Researcher: The site on this zinc-ribbon domain-containing protein from the Terrabacteria group mixes greasy and aromatic side chains with charged ones, across helices and loops. How does a nanobody cover the greasy parts without stranding a charge?

The target is: MQVCPVCGTEAKDEAKFCAECGASFAADEKRSTSEAIIAMAAEYEAAVRDNPGNTAARYDLGLARMYEHKWAKAAEQFQKVIELEPGFAHAHANLSVCHSRLGQPERAMDEIEQAIKLDPSKKRYRKVKRQLEGRTH

The starting nanobody is: QVQLAESGGGLVQPGGSLRLSCSASGGWDDLDTMGWYRQAPGKQRELVASIFDDGRTFTNYADSVKGRFTISRDNVEKRVYLEMNNLKPEDTAVYYCNAFGRFSIYWGQGTQVTVSS

A model of the two together, with the target as the first chain:
């Protein structure tokens, strides 16, 4: 028998979660980042296939593609997000990163400037622009 | 480094409600889309809901939970919630909070939700 560290409920030694409060008993279980990204990409691909106009699913698929280092495929998704929602500032910022990774610095600058125009208060966008300027001087 | 922690799971009867909470420490401002995934025994982890908020809110829901589950995000308290209503036995799973960060994708350890009479 083991005891839940959150609520004190007794559980079998082989239990992975507390039946009463849902707390995990796993202390050191780690998941591979690659396995997590593959699972996420598959789910978002299915959502986009089922509804091609789903902006949120396309945006999330673009994020998954970025973490897979599939920059061209990520750019494709962020471009579609922008076509559906032109005011989506963070999609422009992520597309800028993709263009930079693809060796397209002029397109990258255009997109990050658009993101800054849409949300001038976002520190993250100015950081991306500064990094891009460091590469193109 | 961001750490995600889920709470609010447990045992509930069919038709019942639960509210899952996910807290983030160590880097909230760098997080992009956050969300909830679930994994039933012997099945692949599947999307439940995701949320992005940059002044406008963008959400995505699995078809199986639309109208019953609501995702929300509190940037002041640095939490993401999943309000689950009209729970069904097929909602039984481990629920994982996740977040896209600047350099990593973050996952919580999970919280068990069991819908059983």

Modeller: Every structure and effect on binding here is a prediction, presumably a reasonable guess, but not a measurement. Numbering is sequential along each chain, not an antibody scheme. Edits are always in the nanobody, and each mutant is compared with the working design, the best so far.

Researcher: Take L to K at position 31 in CDR1, with F to W at position 100 in CDR3.

Modeller: L31 grazes the target's R124, while F100 rests on its M40, L63 and Y67. The mutant comes out far behind in the prediction, with no reliable placement on the target. Tryptophan may be too bulky, or lysine may repel R124; the effects cannot be separated.

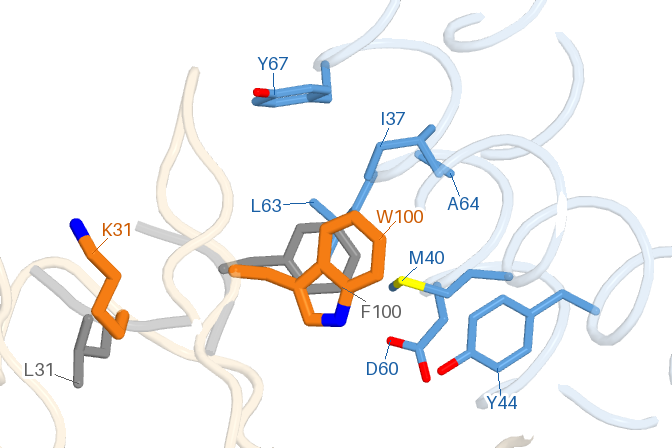
F to W at position 100 and L to K at position 31, with target residues including M40, L63 and Y67; old side chains are gray, new ones orange and the target's blue. Only one of the repeated predictions is pictured each time, with dashes for its possible hydrogen bonds; the text goes by what most predictions agree on, which may be fewer bonds.

Researcher: And F to M at position 100, alone?

Modeller: This replaces the ring on that same hydrophobic patch. It comes out behind, again without a trustworthy pose. Methionine is greasy but flexible, so the patch probably prefers phenylalanine's particular size and flat shape.

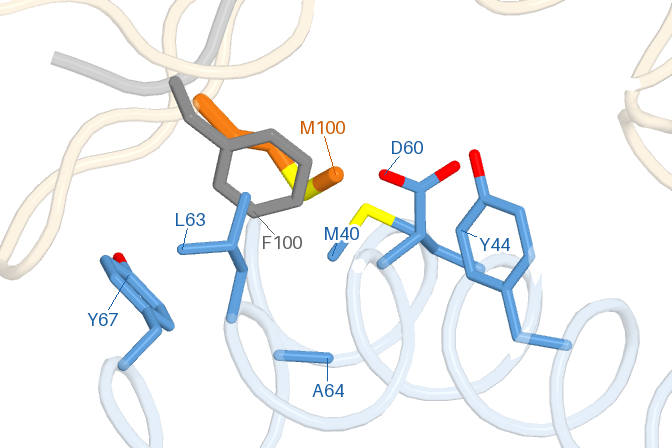
F to M at position 100, with target M40, L63 and Y67.

Researcher: What about F to I at position 52, in CDR2?

Modeller: F52 lies against the target's Y59, F88 and H90. The mutant comes out ahead in the prediction and becomes the working design. I52 keeps Y59 and F88 and trades H90 for A56, while the binder's D54 gains hydrogen bonds to the target backbone at A89 and H90. A smaller hydrophobe may let the loop settle closer.

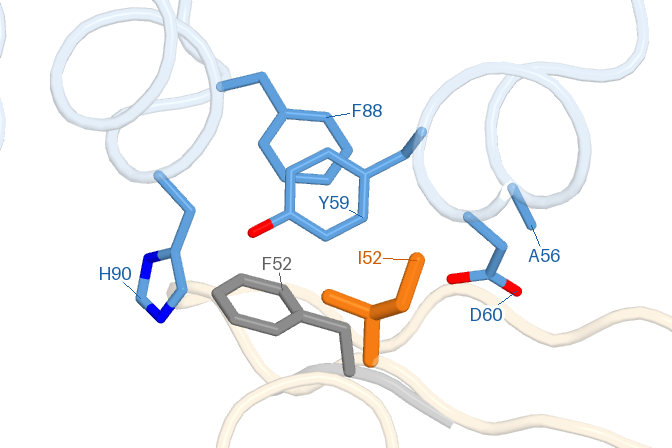
F to I at position 52, with target A56, Y59, F88 and H90.

Researcher: D to Y at position 30, together with F to N at position 58?

Modeller: D30 brushes the target's R124, and F58 packs against its E85 and F88. The pair comes out level and is not kept. The pose shifts: Y30 meets the target's V6, C7, E20, C21, K123 and R124, hydrogen bonding to E20. However, N58 makes little contact and the binder's D54 loses its bonds to target A89 and H90. Gains and losses may cancel.

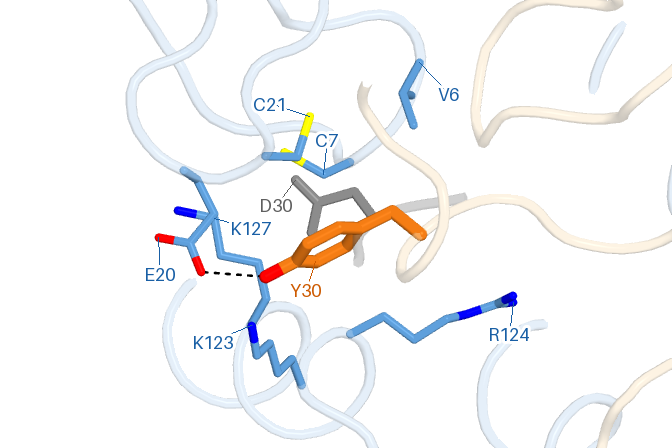
D to Y at position 30, with target V6, C7, E20, C21, K123 and R124.

Researcher: Suppose we have D to R at position 32.

Modeller: D32, in CDR1, hydrogen bonds to the target's Y59 and packs against it and L63. In the prediction, the mutant comes out behind. R32 keeps L63 but loses Y59 and brings a positive charge near the target's R124, so repulsion is a likely contributor.

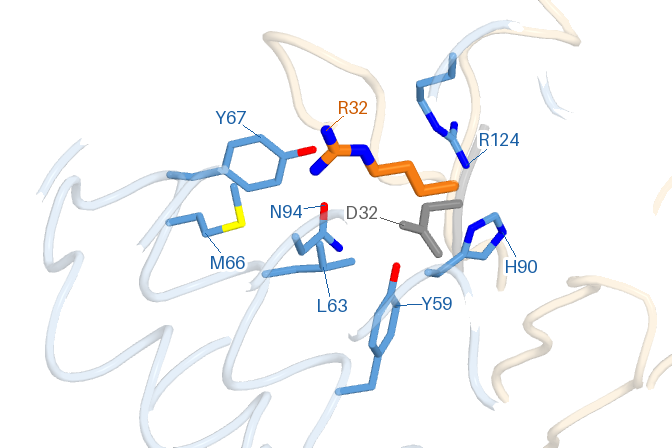
D to R at position 32, with target Y59, L63 and R124.

Researcher: How does N to D at position 98 fare?

Modeller: N98, at the base of CDR3, only skims the target's M40. The mutant comes out far behind, and no dependable pose emerges. So light a contact hardly explains that, though burying a charge beside a greasy surface could be costly.

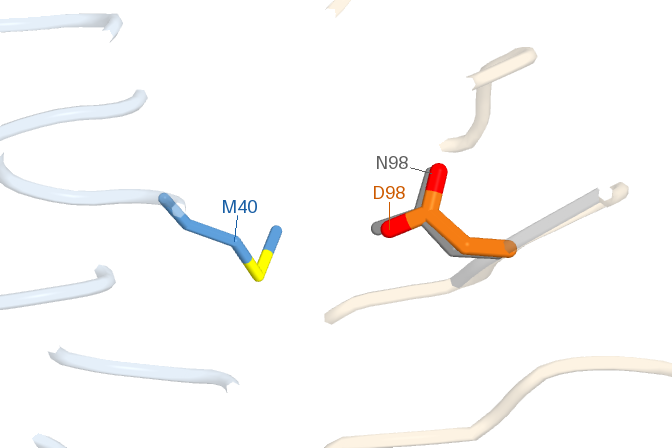
N to D at position 98, laid onto the earlier design's pose, with target M40.

Researcher: D to E at position 54?

Modeller: D54 sits against the target's F88, A89 and H90, hydrogen bonding to the A89 and H90 backbone and the H90 and Y125 side chains. This one comes out ahead and is carried forward. E54 keeps those bonds except the one to Y125, and no longer packs against A89; the binder's I52 moves from target A56 to H90. The contacts offer no clear reason for the gain.

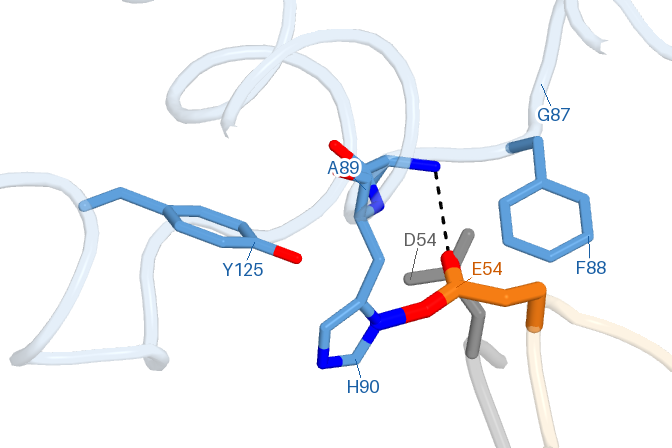
D to E at position 54, with target F88, A89, H90 and Y125.

Researcher: What happens with R to N at position 102?

Modeller: R102, in CDR3, hydrogen bonds to the target's Q131. The prediction has the mutant coming out ahead, so the working design takes N102. It hardly touches the target's Y67, but its neighbour F103 now packs against target M66 and Y67 and bonds to Y67 through its backbone. The benefit probably comes from how the loop sits.

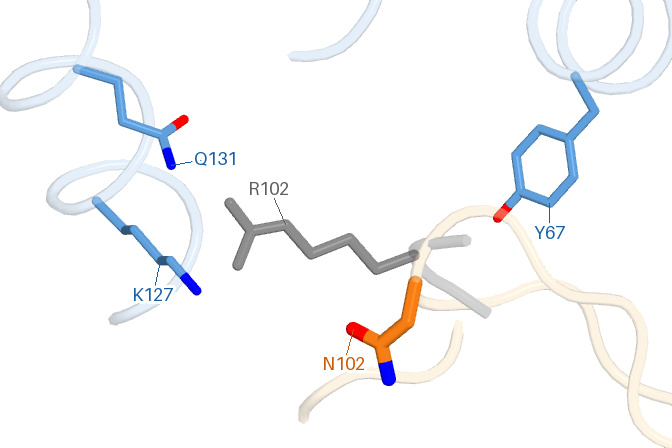
R to N at position 102, with target Y67, K127 and Q131.

Researcher: Consider D to V at position 32, with F to W at position 103.

Modeller: D32 by now hydrogen bonds to the target's Y59 and N94 and forms a salt bridge with its R124. F103 lies against target M66, Y67, W71 and V97. Together the edits come out far behind. V32 touches Y59 and H90 but cannot make those polar bonds, and W103 loses W71. Either edit could be responsible.

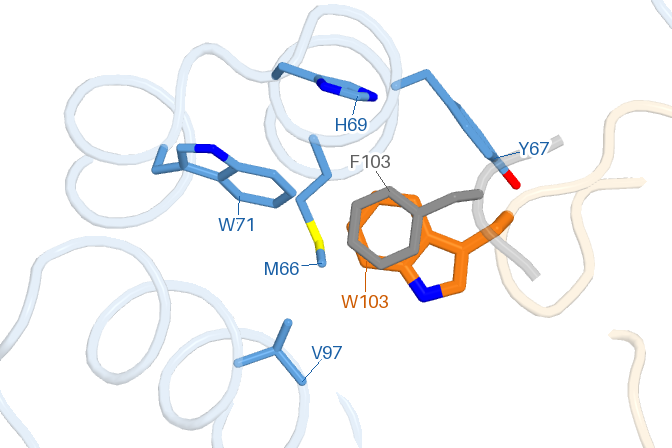
F to W at position 103, with target M66, Y67, W71 and V97.

Researcher: And F to Y at position 58?

Modeller: F58 covers the target's T55, A56, E85 and F88. Tyrosine comes out behind in the prediction. It gains a hydrogen bond to E85 but loses A56. The bond may not repay stripping water from both partners, although the contacts leave that uncertain.

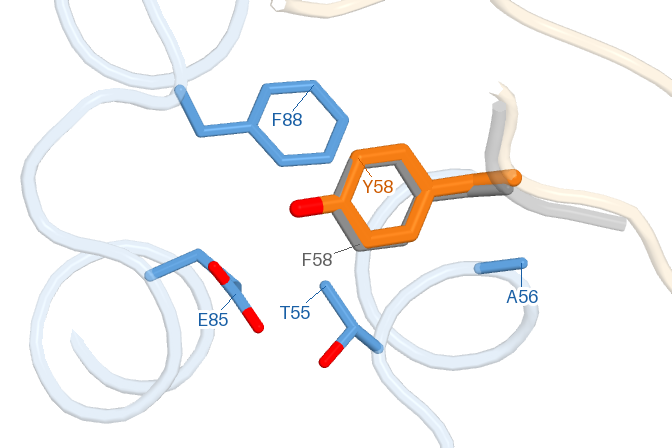
F to Y at position 58, with target T55, A56, E85 and F88.

Researcher: N to G at position 102?

Modeller: N102 has just that faint contact with the target's Y67. The mutant comes out behind. G102 only grazes the target's R124, so direct contacts explain little; glycine may leave the loop too flexible.

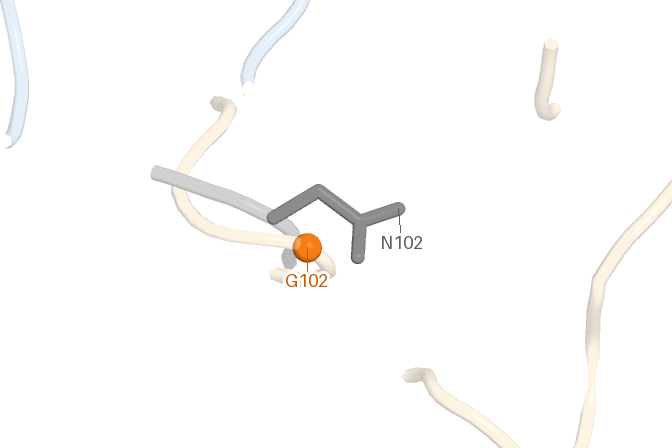
N to G at position 102, with the old binder laid onto the new pose and no target residue close enough to draw.

Researcher: What does I to F at position 105 do?

Modeller: I105, in CDR3, nestles against the target's I37, M40 and Y67. Phenylalanine comes out behind. It reaches target L63 and A64 as well, but the binder's F100 loses M40 and Y67, and its G101 loses a backbone bond to Y67. The larger ring seems to crowd out its neighbours.

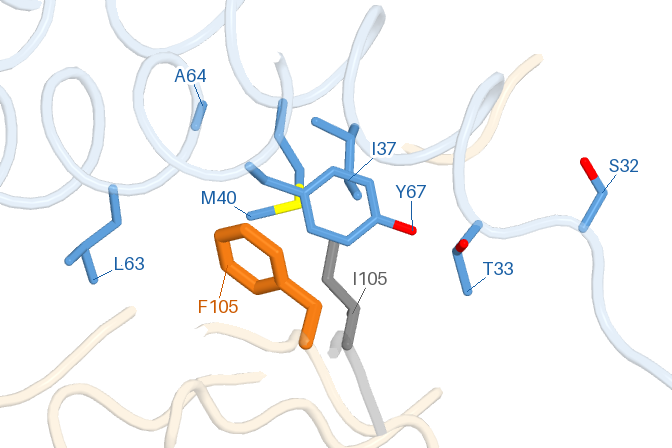
I to F at position 105, with target I37, M40, L63, A64 and Y67.

Researcher: T to S at position 33?

Modeller: T33, in CDR1, touches and hydrogen bonds to the target's D60. The mutant comes out even in the prediction, so threonine stays. S33 keeps that bond and touches the target's Y59, suggesting that the hydroxyl matters more than the methyl.

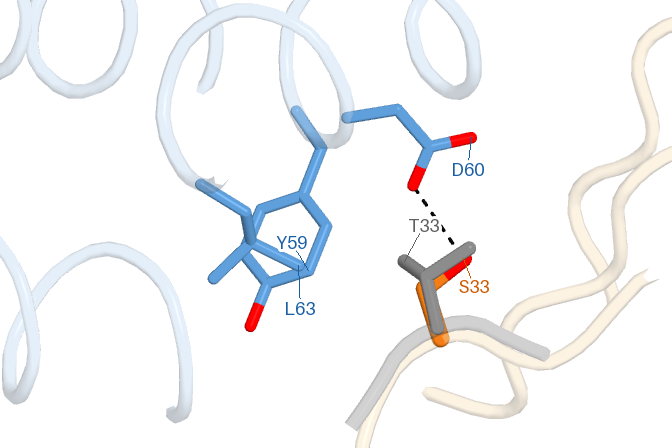
T to S at position 33, with target Y59, D60 and L63.

Researcher: What about T to S at position 33 combined with E to S at position 54?

Modeller: T33 bonds to the target's D60, and E54 to its H90 side chain and A89 and H90 backbone. The combination comes out ahead, and both edits enter the working design. S33 holds D60, S54 keeps the backbone bonds, and the binder's D53 adds its own backbone bond to H90. Since S33 alone makes no difference, S54 is the likelier cause, perhaps by fitting closely without burying a charge.

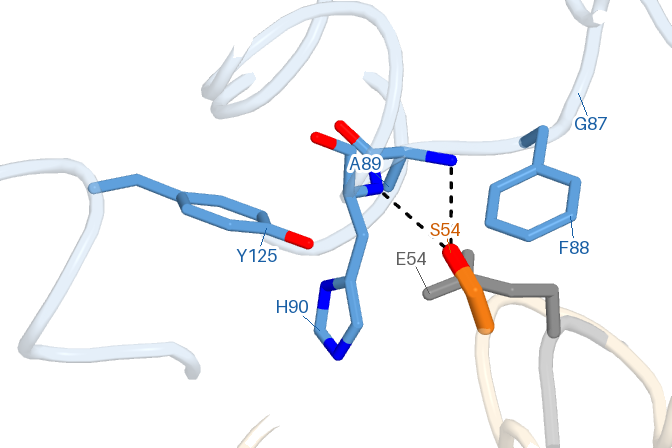
E to S at position 54, with target F88, A89 and H90.

Researcher: I to R at position 52?

Modeller: I52 sits among the target's A56, Y59 and F88. The mutant comes out far behind in the prediction. The pose shifts, with R52 hydrogen bonding to target Y44 and forming a salt bridge with D60, while the binder's D32 loses target Y59. A long, charged side chain apparently cannot use the hydrophobic niche.

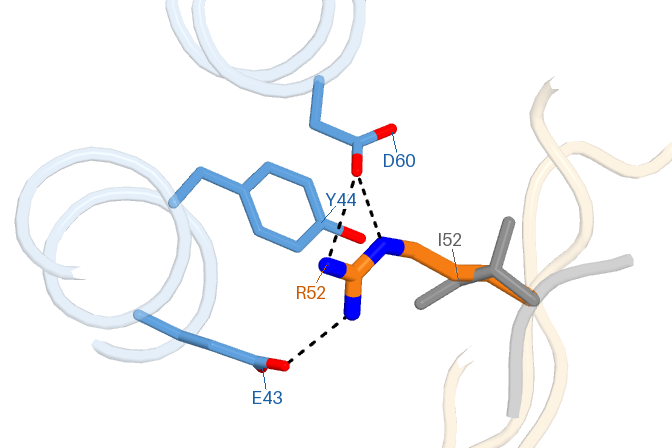
I to R at position 52, with the old binder laid onto the new pose, beside target E43, Y44 and D60.

Researcher: How about S to N at position 50?

Modeller: S50, in CDR2, hydrogen bonds to the target's D60. Asparagine comes out level and is not adopted. It keeps that bond, touches target Y44 and bonds to the target's A56 backbone, additions that bring no evident benefit.

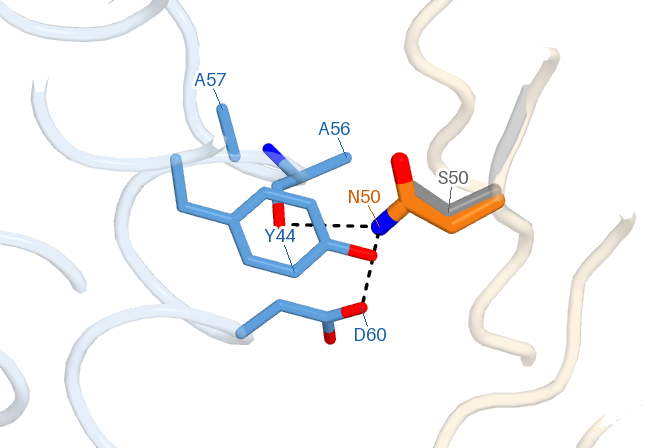
S to N at position 50, with target Y44, A56 and D60.

Researcher: D to N at position 30?

Modeller: D30 is at the fringe, just brushing the target's R124. The prediction is essentially unchanged, and D30 stays. N30 makes the same faint contact, so this charge probably contributes little.

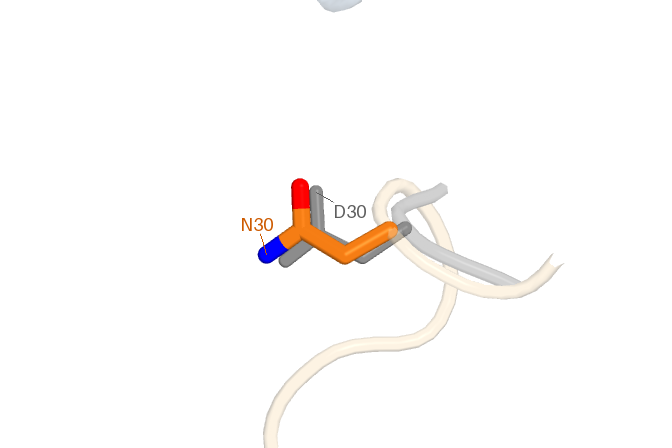
D to N at position 30, with no target residue close enough to draw.

Researcher: And S to N at position 54?

Modeller: S54 lies against the target's F88 and H90, bonding to the A89 and H90 backbone. The mutant comes out behind. N54 keeps those bonds and presses on A89, but the binder's D53 loses its bond to H90. Asparagine is shaped like the original aspartate, and branching so near the backbone may fit poorly here.

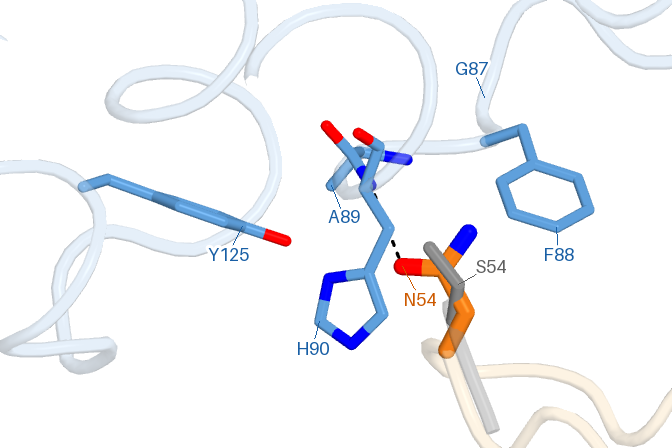
S to N at position 54, with target F88, A89 and H90.

Researcher: Which design is best overall?

Modeller: The one carrying S33, I52, S54 and N102. It comes out far ahead of the start in the prediction, with a confidently modelled interface.

Its sequence is: QVQLAESGGGLVQPGGSLRLSCSASGGWDDLDSMGWYRQAPGKQRELVASIIDSGRTFTNYADSVKGRFTISRDNVEKRVYLEMNNLKPEDTAVYYCNAFGNFSIYWGQGTQVTVSS

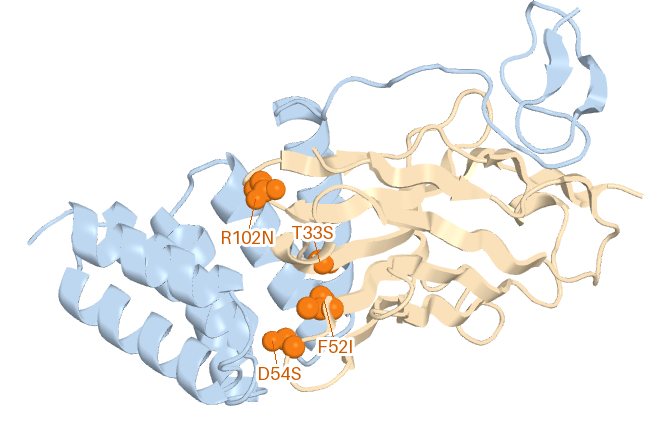
The whole final complex, with the target pale blue, the binder pale orange and side chains that differ from the start as orange spheres.

Researcher: So what does this target want from a binder?

Modeller: The predictions favor well-fitted hydrophobes in CDR3: F100, F103 and I105 over the target's I37, M40, L63, M66 and Y67, with neutral asparagines at binder positions 98 and 102. In CDR2 they favor a compact hydrophobe at 52 and phenylalanine at 58 against target F88, and serine at 54 against the target's A89 and H90 backbone. Binder D32 suits the target's Y59, N94 and R124, while small hydrogen-bond donors at binder positions 33 and 50 serve its D60. The unedited framework also covers target F17, M40 and Y44.

The predictions argue against arginine at binder positions 32 and 52, aspartate at 98, methionine at 100, glycine at 102 and extra bulk at 58 or 105. An added contact is a poor bargain when it displaces those its neighbours already make.